# Mutating a minibinder against a Chitinimonas dioxygenase-domain protein

The target is an Fe2OG dioxygenase domain-containing protein from Chitinimonas, possibly one domain of it. Its binding site lies mostly on strands rich in aromatic and aliphatic residues, with a few arginines.

Target: MPIGFRAGRQQTGYQTFTFLHVKWPTWLGSRLLGFDGHLIFYPAGSHIPPHIDQVANGCHYRINLVLWQPARGGEFVCHDVQGRPCWSLGRRLFFFRPDQMTHSISRCESRRLVLSLGWALRDR

Starting 66-residue binder: MDERAEELLARIEAQLGIPPEFRETFALGLRGLVAELERKGRSTESVVRIFQLVFDVAVELAERRQ

Predicted complex (target, then binder):
Amino acid sequence: MPIGFRAGRQQTGYQTFTFLHVKWPTWLGSRLLGFDGHLIFYPAGSHIPPHIDQVANGCHYRINLVLWQPARGGEFVCHDVQGRPCWSLGRRLFFFRPDQMTHSISRCESRRLVLSLGWALRDR
Amino acid sequence: MDERAEELLARIEAQLGIPPEFRETFALGLRGLVAELERKGRSTESVVRIFQLVFDVAVELAERRQ
């Protein structure tokens, strides 16, 4: 699934706006595959169950900056296969591998807004 | 404009304990993104400013946690 592709999960309720989406074709020999930027809106009642993003190729990296966090719920949880959490600051900023780390967002009691930036590189 | 992207990368290297893999890949990504936008004649200013905002927030959060 391409970066920025909407999941189509109506029961989860979140919505995305893509303001940046650049891809590099593999025939150019570039290490870069893509770079994207989104705003992600989670209305009240939204959640995302634990998952790892399905990717066609490459190594995928993501920065999420929480612009608005609900007072209750809407907690981002992200761990590697050993259960170690992703790099984070103040539950507001997260650096993670969406293609390798299990991540989830608990049910939002009120709205949540995230600025999400991602990039993908050809496998090592 | 490339100067602002390079200044951002230097700040990340100097001021944050971000894991090396993320720093290295982000630098490749940001440089490649800037170059591609310039090649297409598209403005890079707003994109670089968004990343600056993210890392300004990161620095502020790191300082408050230290």

All structures and outcomes here are a model's predictions, plausible but never measured. Each step mutates the parent, meaning the best design so far, and only improvements carry forward. Mutations always refer to the binder.

1. Q: Is it true that L61->F + R65->M would leave binding unaffected? A: No, predicted binding drops sharply. On helix 3, F61 trades target L89 for L65 and R92, while M65 makes no lasting contact. Binder F22 and I50 lose packing, suggesting a disturbance that spreads across the interface.

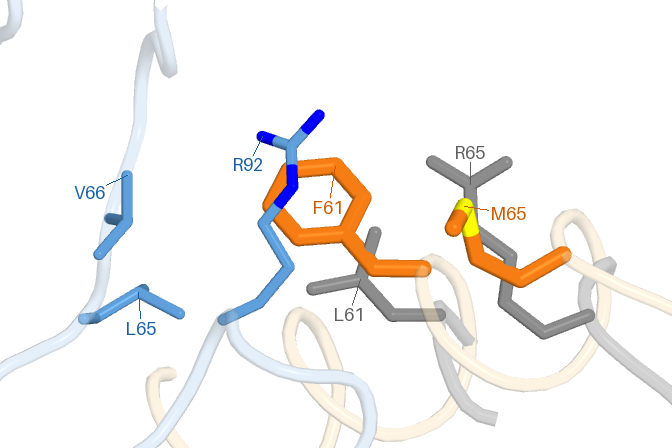
L61->F + R65->M near target L65, V66 and R92, with old side chains gray (overlaid on the new pose), new ones orange and target residues blue. These views use one predicted model apiece and draw its polar contacts as dashes; the description keeps to bonds found in a majority of the models.

2. Q: With L33->M + R65->K, does the binder become less sticky? A: Yes, far less in the model, which cannot place it reliably. L33 on helix 2 had rested against target L20, V22 and F35, while binder R65 was peripheral. Flexible methionine may suit that hydrophobic patch less than a branched residue does.

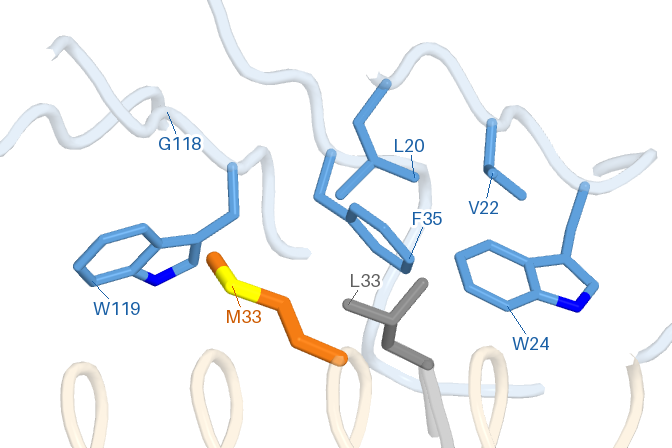
L33->M near target L20, V22, W24 and F35.

3. Q: Does E21->Q + G29->M + E36->R + L61->D favor or disfavor binding? A: It strongly disfavors predicted binding, and the binder shifts. M29 reaches target F35 and W119, and D61 pairs with target R92. However, neutral Q21 loses the salt bridge to target R97 and the hydrogen bond to target Y61, which may help outweigh those gains.

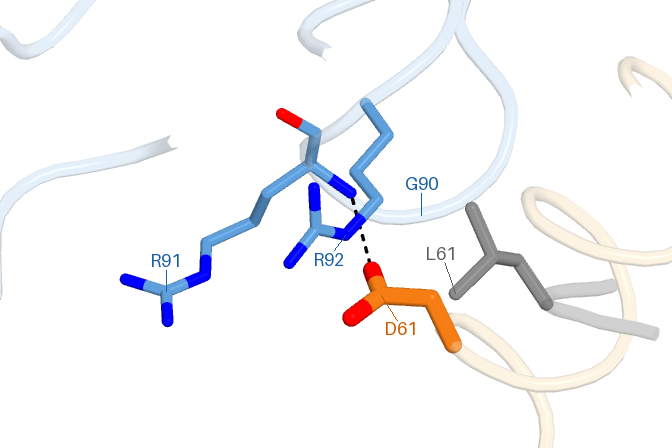
L61->D near target G90, R91 and R92, with the old binder overlaid on the new pose.

4. Q: Is G17->H + G29->I likely to strengthen binding? A: Yes, predicted binding improves, and this becomes the parent. Glycine 29 had only grazed the target, whereas isoleucine nestles against target W24, F35 and W119. H17 gives up a backbone hydrogen bond to target W87. Filling the space among those rings is the likelier benefit, though neither mutation is tested alone.

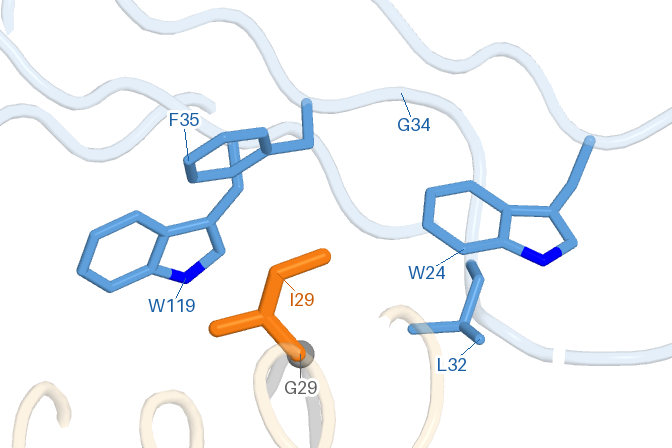
G29->I near target W24, F35 and W119.

5. Q: Would F26->Y + L53->I leave binding unaffected? A: No, predicted binding falls steeply, leaving no trustworthy pose. F26 had leaned on target W119, while L53 only brushed target L115. Tyrosine's hydroxyl may be costly to bury in these nonpolar surroundings.

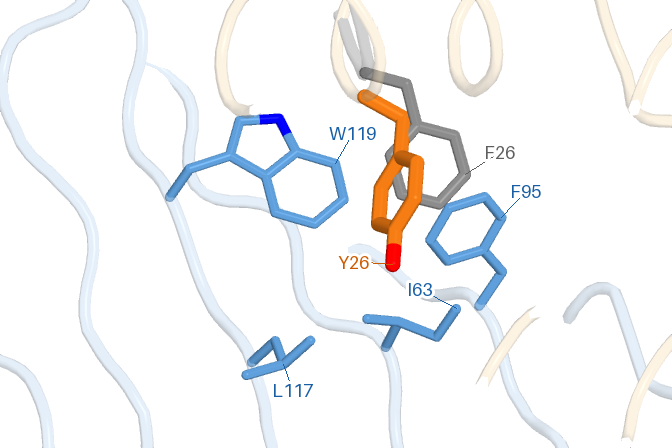
F26->Y near target I63, F95, L117 and W119.

6. Q: With P19->S + I29->F, does the binder become less sticky? A: Yes, it is predicted to be much less sticky. Serine loses proline's contact with target W87. F29 keeps target F35 and W119 but misses W24, so a larger side chain does not necessarily cover this patch better.

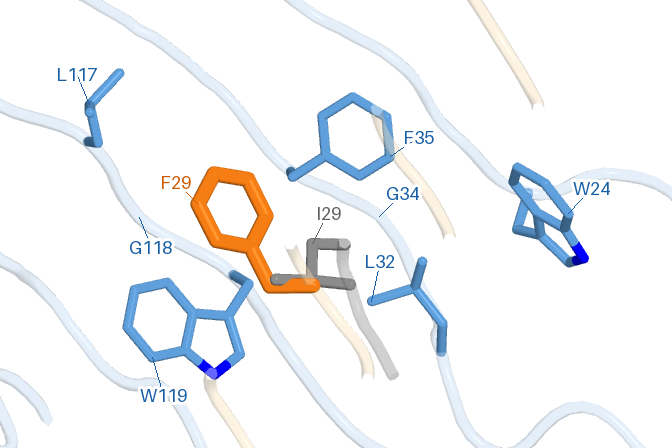
I29->F near target W24, F35 and W119.

7. Q: Does I29->V + F51->L + A58->V + L61->M favor or disfavor binding? A: Neither: predicted binding is about the same, so the parent stays. V29 loses target W24 and M61 loses target L89, but V58 gains target L93, and L51 still meets target F35 and L117. These hydrophobic swaps may roughly cancel.

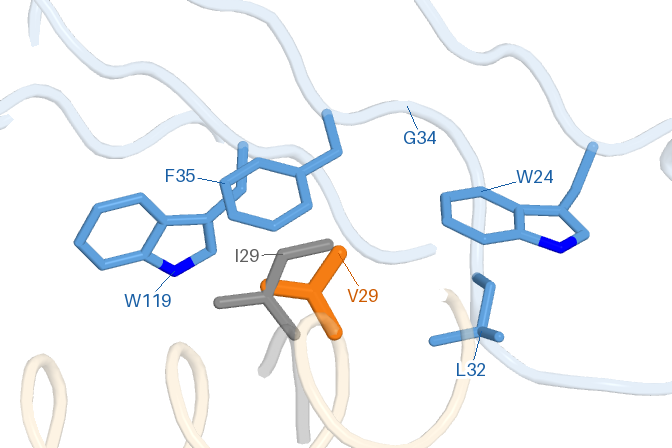
I29->V near target W24, F35 and W119.

8. Q: Is P19->T + L28->Y + E36->D + R65->Y likely to strengthen binding? A: No, it is expected to weaken it greatly. In the parent, P19 meets target W87 and R65 meets target L89, while the other two hardly touch. Without a dependable new pose, the cause stays unclear.

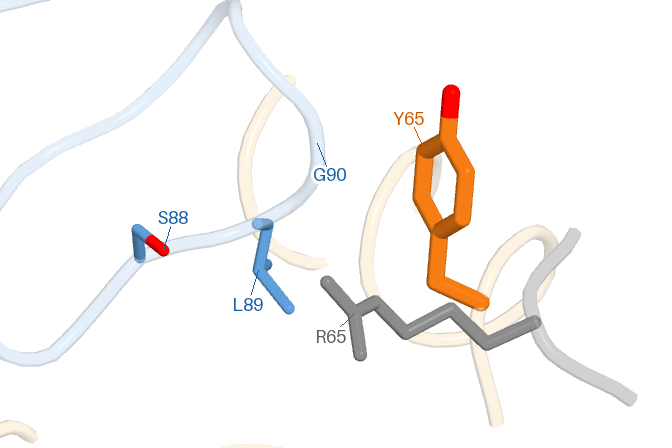
R65->Y near target S88, L89 and G90.

9. Q: Is it true that F26->Y + A58->V would leave binding unaffected? A: No, computed binding plunges and the placement becomes uncertain. A58 had only skimmed the target, and valine there was tolerated in step 7's combination. Suspicion falls on the tyrosine shared with step 5, which replaces a nonpolar ring beside target W119.

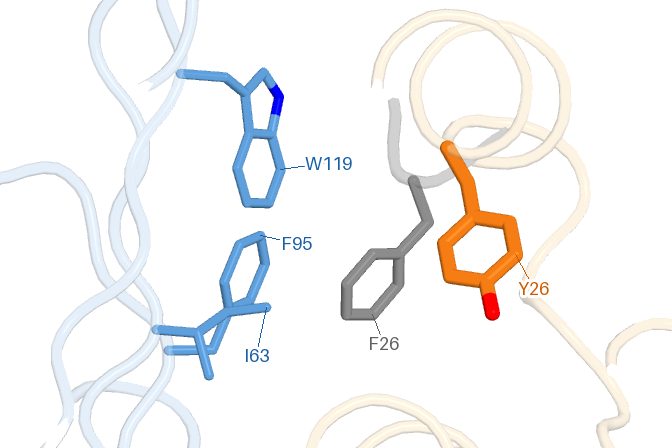
F26->Y near target I63, F95 and W119.

10. Q: With I18->M + F22->I + F51->W + L61->I, does the binder become less sticky? A: Yes, much less in the model, with no convincing pose. All four positions had made contacts, notably F22 with target Y61, F95, F96 and W119. Losing that ring, or crowding target F35 and L117 with tryptophan, could be responsible.

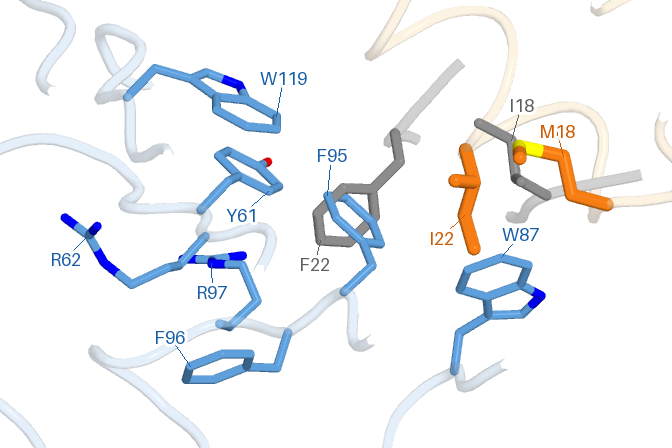
F22->I + I18->M near target Y61, W87, F95 and F96.

11. Q: Does F22->Y + L28->Y favor or disfavor binding? A: It heavily disfavors modelled binding. Y22 keeps target Y61, F95 and F96 and exchanges W119 for R97, while Y28 settles against target R31 and L121. These contacts do not explain so large a drop, though burying the hydroxyl of Y22 might contribute.

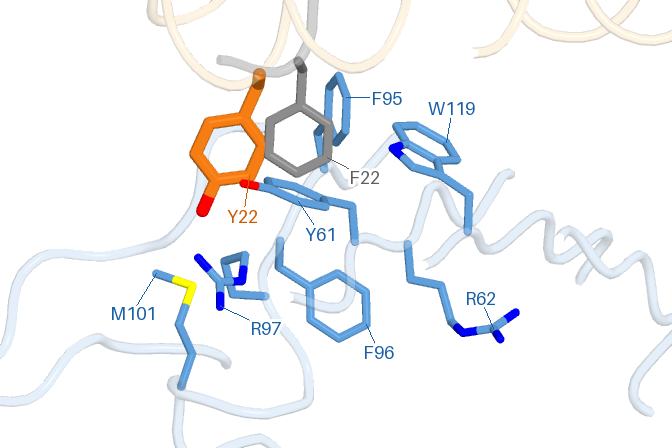
F22->Y near target Y61, F95, F96, R97 and W119.

12. Q: Is E21->G + T25->I likely to strengthen binding? A: No, predicted binding is far weaker, and the pose is unresolved. Glycine cannot reproduce glutamate's links to target Y61 and R97, and it may loosen helix 2. Isoleucine lacks threonine's hydroxyl, the probable partner in a hydrogen bond with target W119.

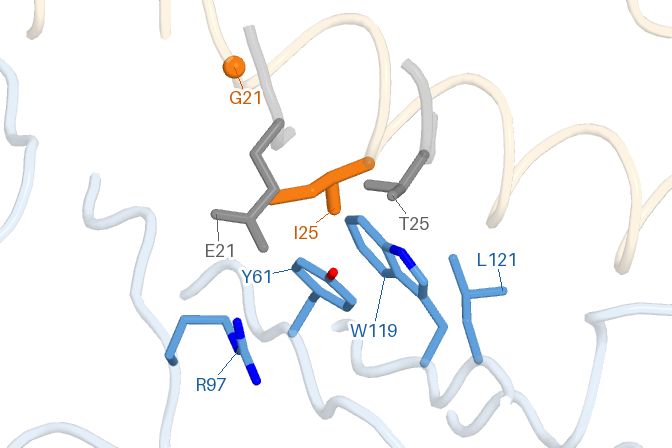
T25->I + E21->G overlaid on the parent's pose, near target Y61, R97, W119 and L121.

13. Q: Would E21->M + F22->M leave binding unaffected? A: No, computed binding drops severely, with no reliable docking. The methionines remove both the charge paired with target R97 and the ring lying against target Y61, F95 and F96. Either loss could matter.

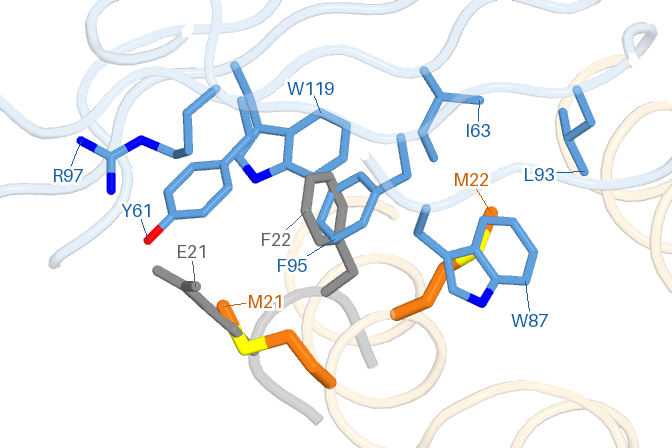
F22->M + E21->M near target Y61, F95 and R97.

14. Q: With F22->Y + I29->L + G32->W + V54->M, does the binder become less sticky? A: Yes, far less by prediction, and its position is uncertain. F22 and I29 had both engaged the target's aromatics, while G32 and V54 made only glancing contact. The hydroxyl shared with step 11 is one suspect, and added bulk is another.

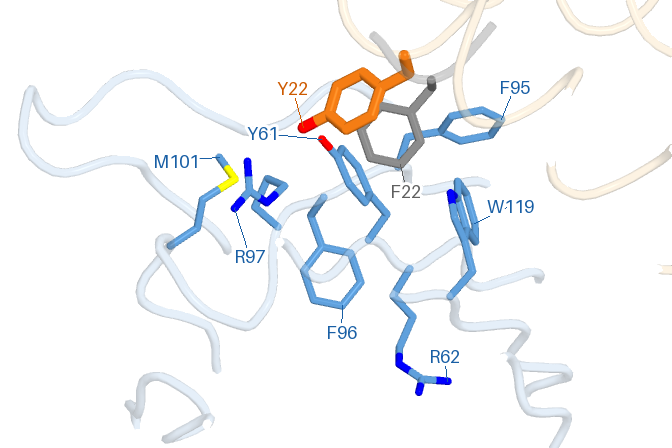
F22->Y near target Y61, F95, F96 and W119.

15. Q: Does E21->R + F51->I favor or disfavor binding? A: It strongly disfavors predicted binding, and no clear pose emerges. Arginine would put a positive charge beside target R97, plausibly turning attraction into repulsion. Isoleucine may also fit target F35 and L117 less well than phenylalanine or leucine.

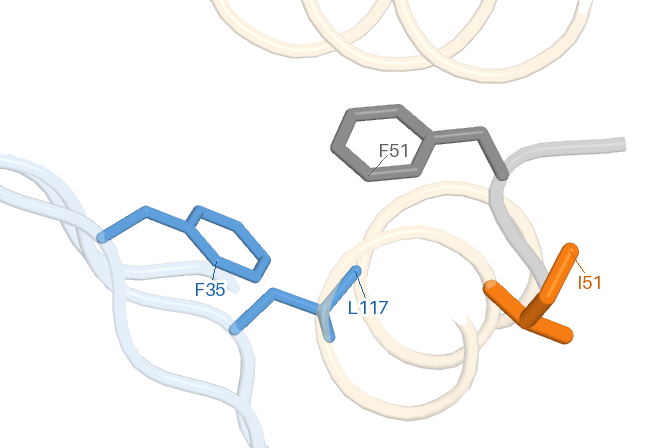
F51->I overlaid on the parent's pose, near target F35 and L117.

16. Q: Is I18->F + L28->V + I50->N + R65->F likely to strengthen binding? A: No, the model expects much weaker binding and cannot settle on a pose. Polar asparagine seems a poor substitute for I50 against target F19 and L117, and F18 may crowd target W87 and F95. The effects cannot be separated.

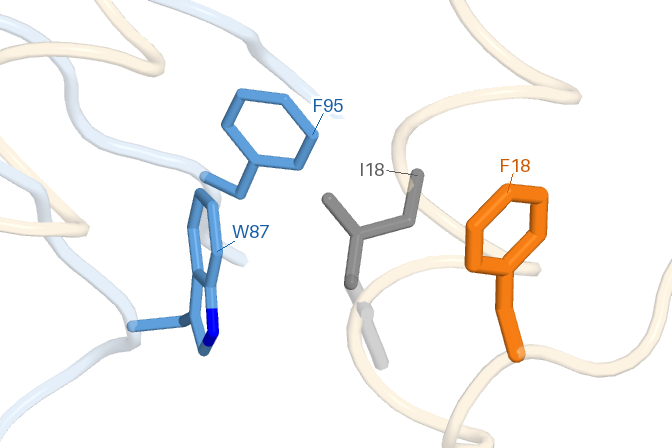
I18->F overlaid on the parent's pose, near target W87 and F95.

17. Q: Is it true that I18->L + L33->V + E36->H + A62->Q would leave binding unaffected? A: No, predicted binding rises, making this the parent. L18 keeps target W87 and F95, and V33 keeps target W24 and F35 while H36 takes over target V22. Q62 stays marginal. Elsewhere, binder E24 gains a salt bridge to target R31, and binder I50 and L53 pick up target L115 and L65, respectively. The benefit may be spread across these adjustments.

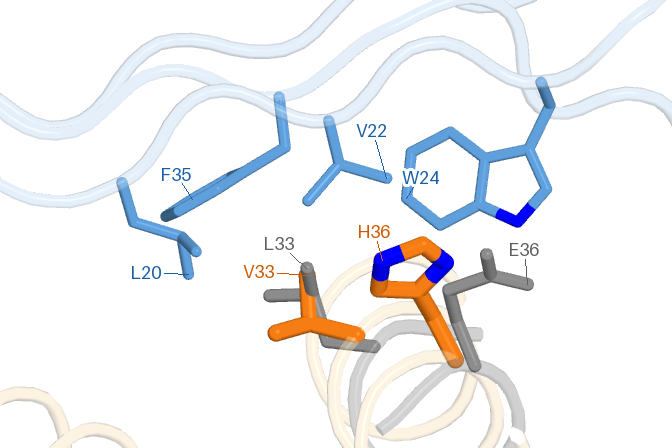
L33->V + E36->H near target L20, V22, W24 and F35.

18. Q: With E21->P + F51->L + L53->P + Q62->E, does the binder become less sticky? A: Yes, predicted stickiness falls drastically, with no credible pose. Prolines lack the backbone NH that helices use for hydrogen bonding, so they may distort helices 2 and 3. They also replace the side chains that met target R97 and L65.

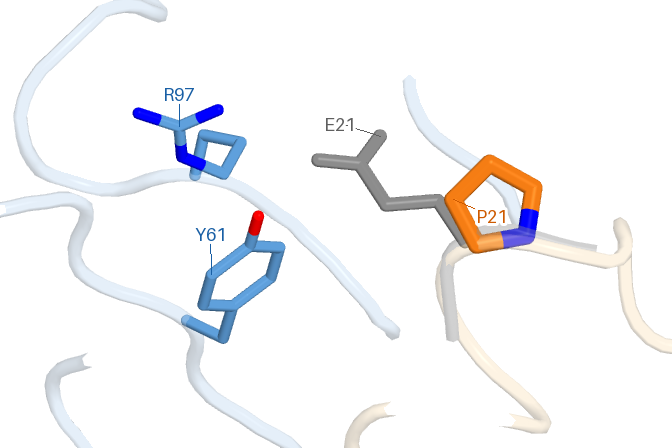
E21->P near target Y61 and R97.

19. Q: Does F22->M + H36->N + R39->H + Q66->R favor or disfavor binding? A: It disfavors predicted binding. M22 keeps target F95 but trades Y61 and F96 for I63 and W87, and binder T25 loses its hydrogen bond to target W119. N36 adds target W24, while H39 and R66 make no stable contact. The missing ring is a plausible cause.

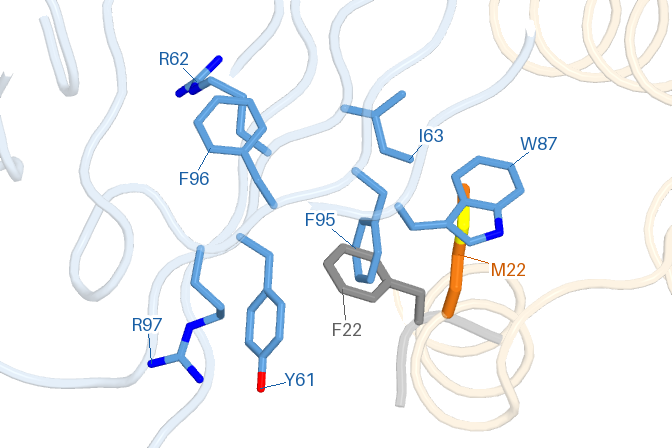
F22->M near target Y61, I63, W87, F95 and F96.

The best design overall comes from step 17 and carries G17->H + I18->L + G29->I + L33->V + E36->H + A62->Q. It is predicted to bind better than the start, with a confidently modelled interface.

Final binder: MDERAEELLARIEAQLHLPPEFRETFALILRGVVAHLERKGRSTESVVRIFQLVFDVAVELQERRQ

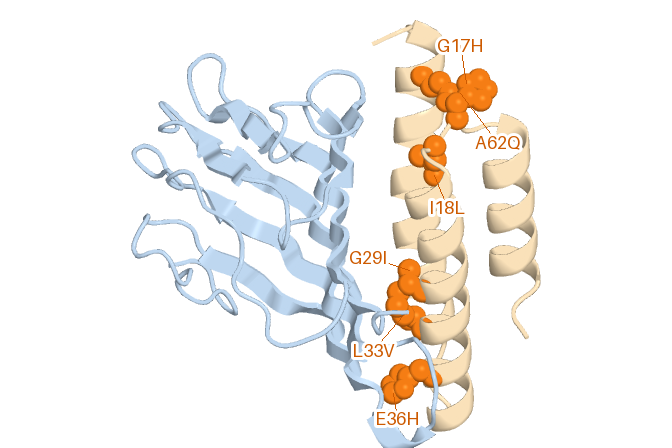
The final complex, with the target pale blue, the binder pale orange and side chains that differ from the start as orange spheres.

The predictions favor a hydrophobic binder face with a few well-placed polar partners, although every step combines mutations, so single-position lessons are inferences. On helix 2, they favor phenylalanine at 22 against target Y61, F95 and F96, another phenylalanine at 26, and branched aliphatic residues at 29 and 33 against target W24 and F35, with H36 covering target V22. The favored polar pairs are binder E21 with target Y61 and R97, binder T25 with target W119, and binder E24 with target R31.

In the loop, the predictions favor leucine or isoleucine at 18 and proline at 19 against target W87. On helix 3, they favor nonpolar residues at 50, 51, 53, 57 and 61 to cover target F19, F35 and the site's leucines. They argue against tyrosine at 22 or 26, removing the ring at 22 or the negative charge at 21, a polar residue at 50, and new prolines in either contacting helix.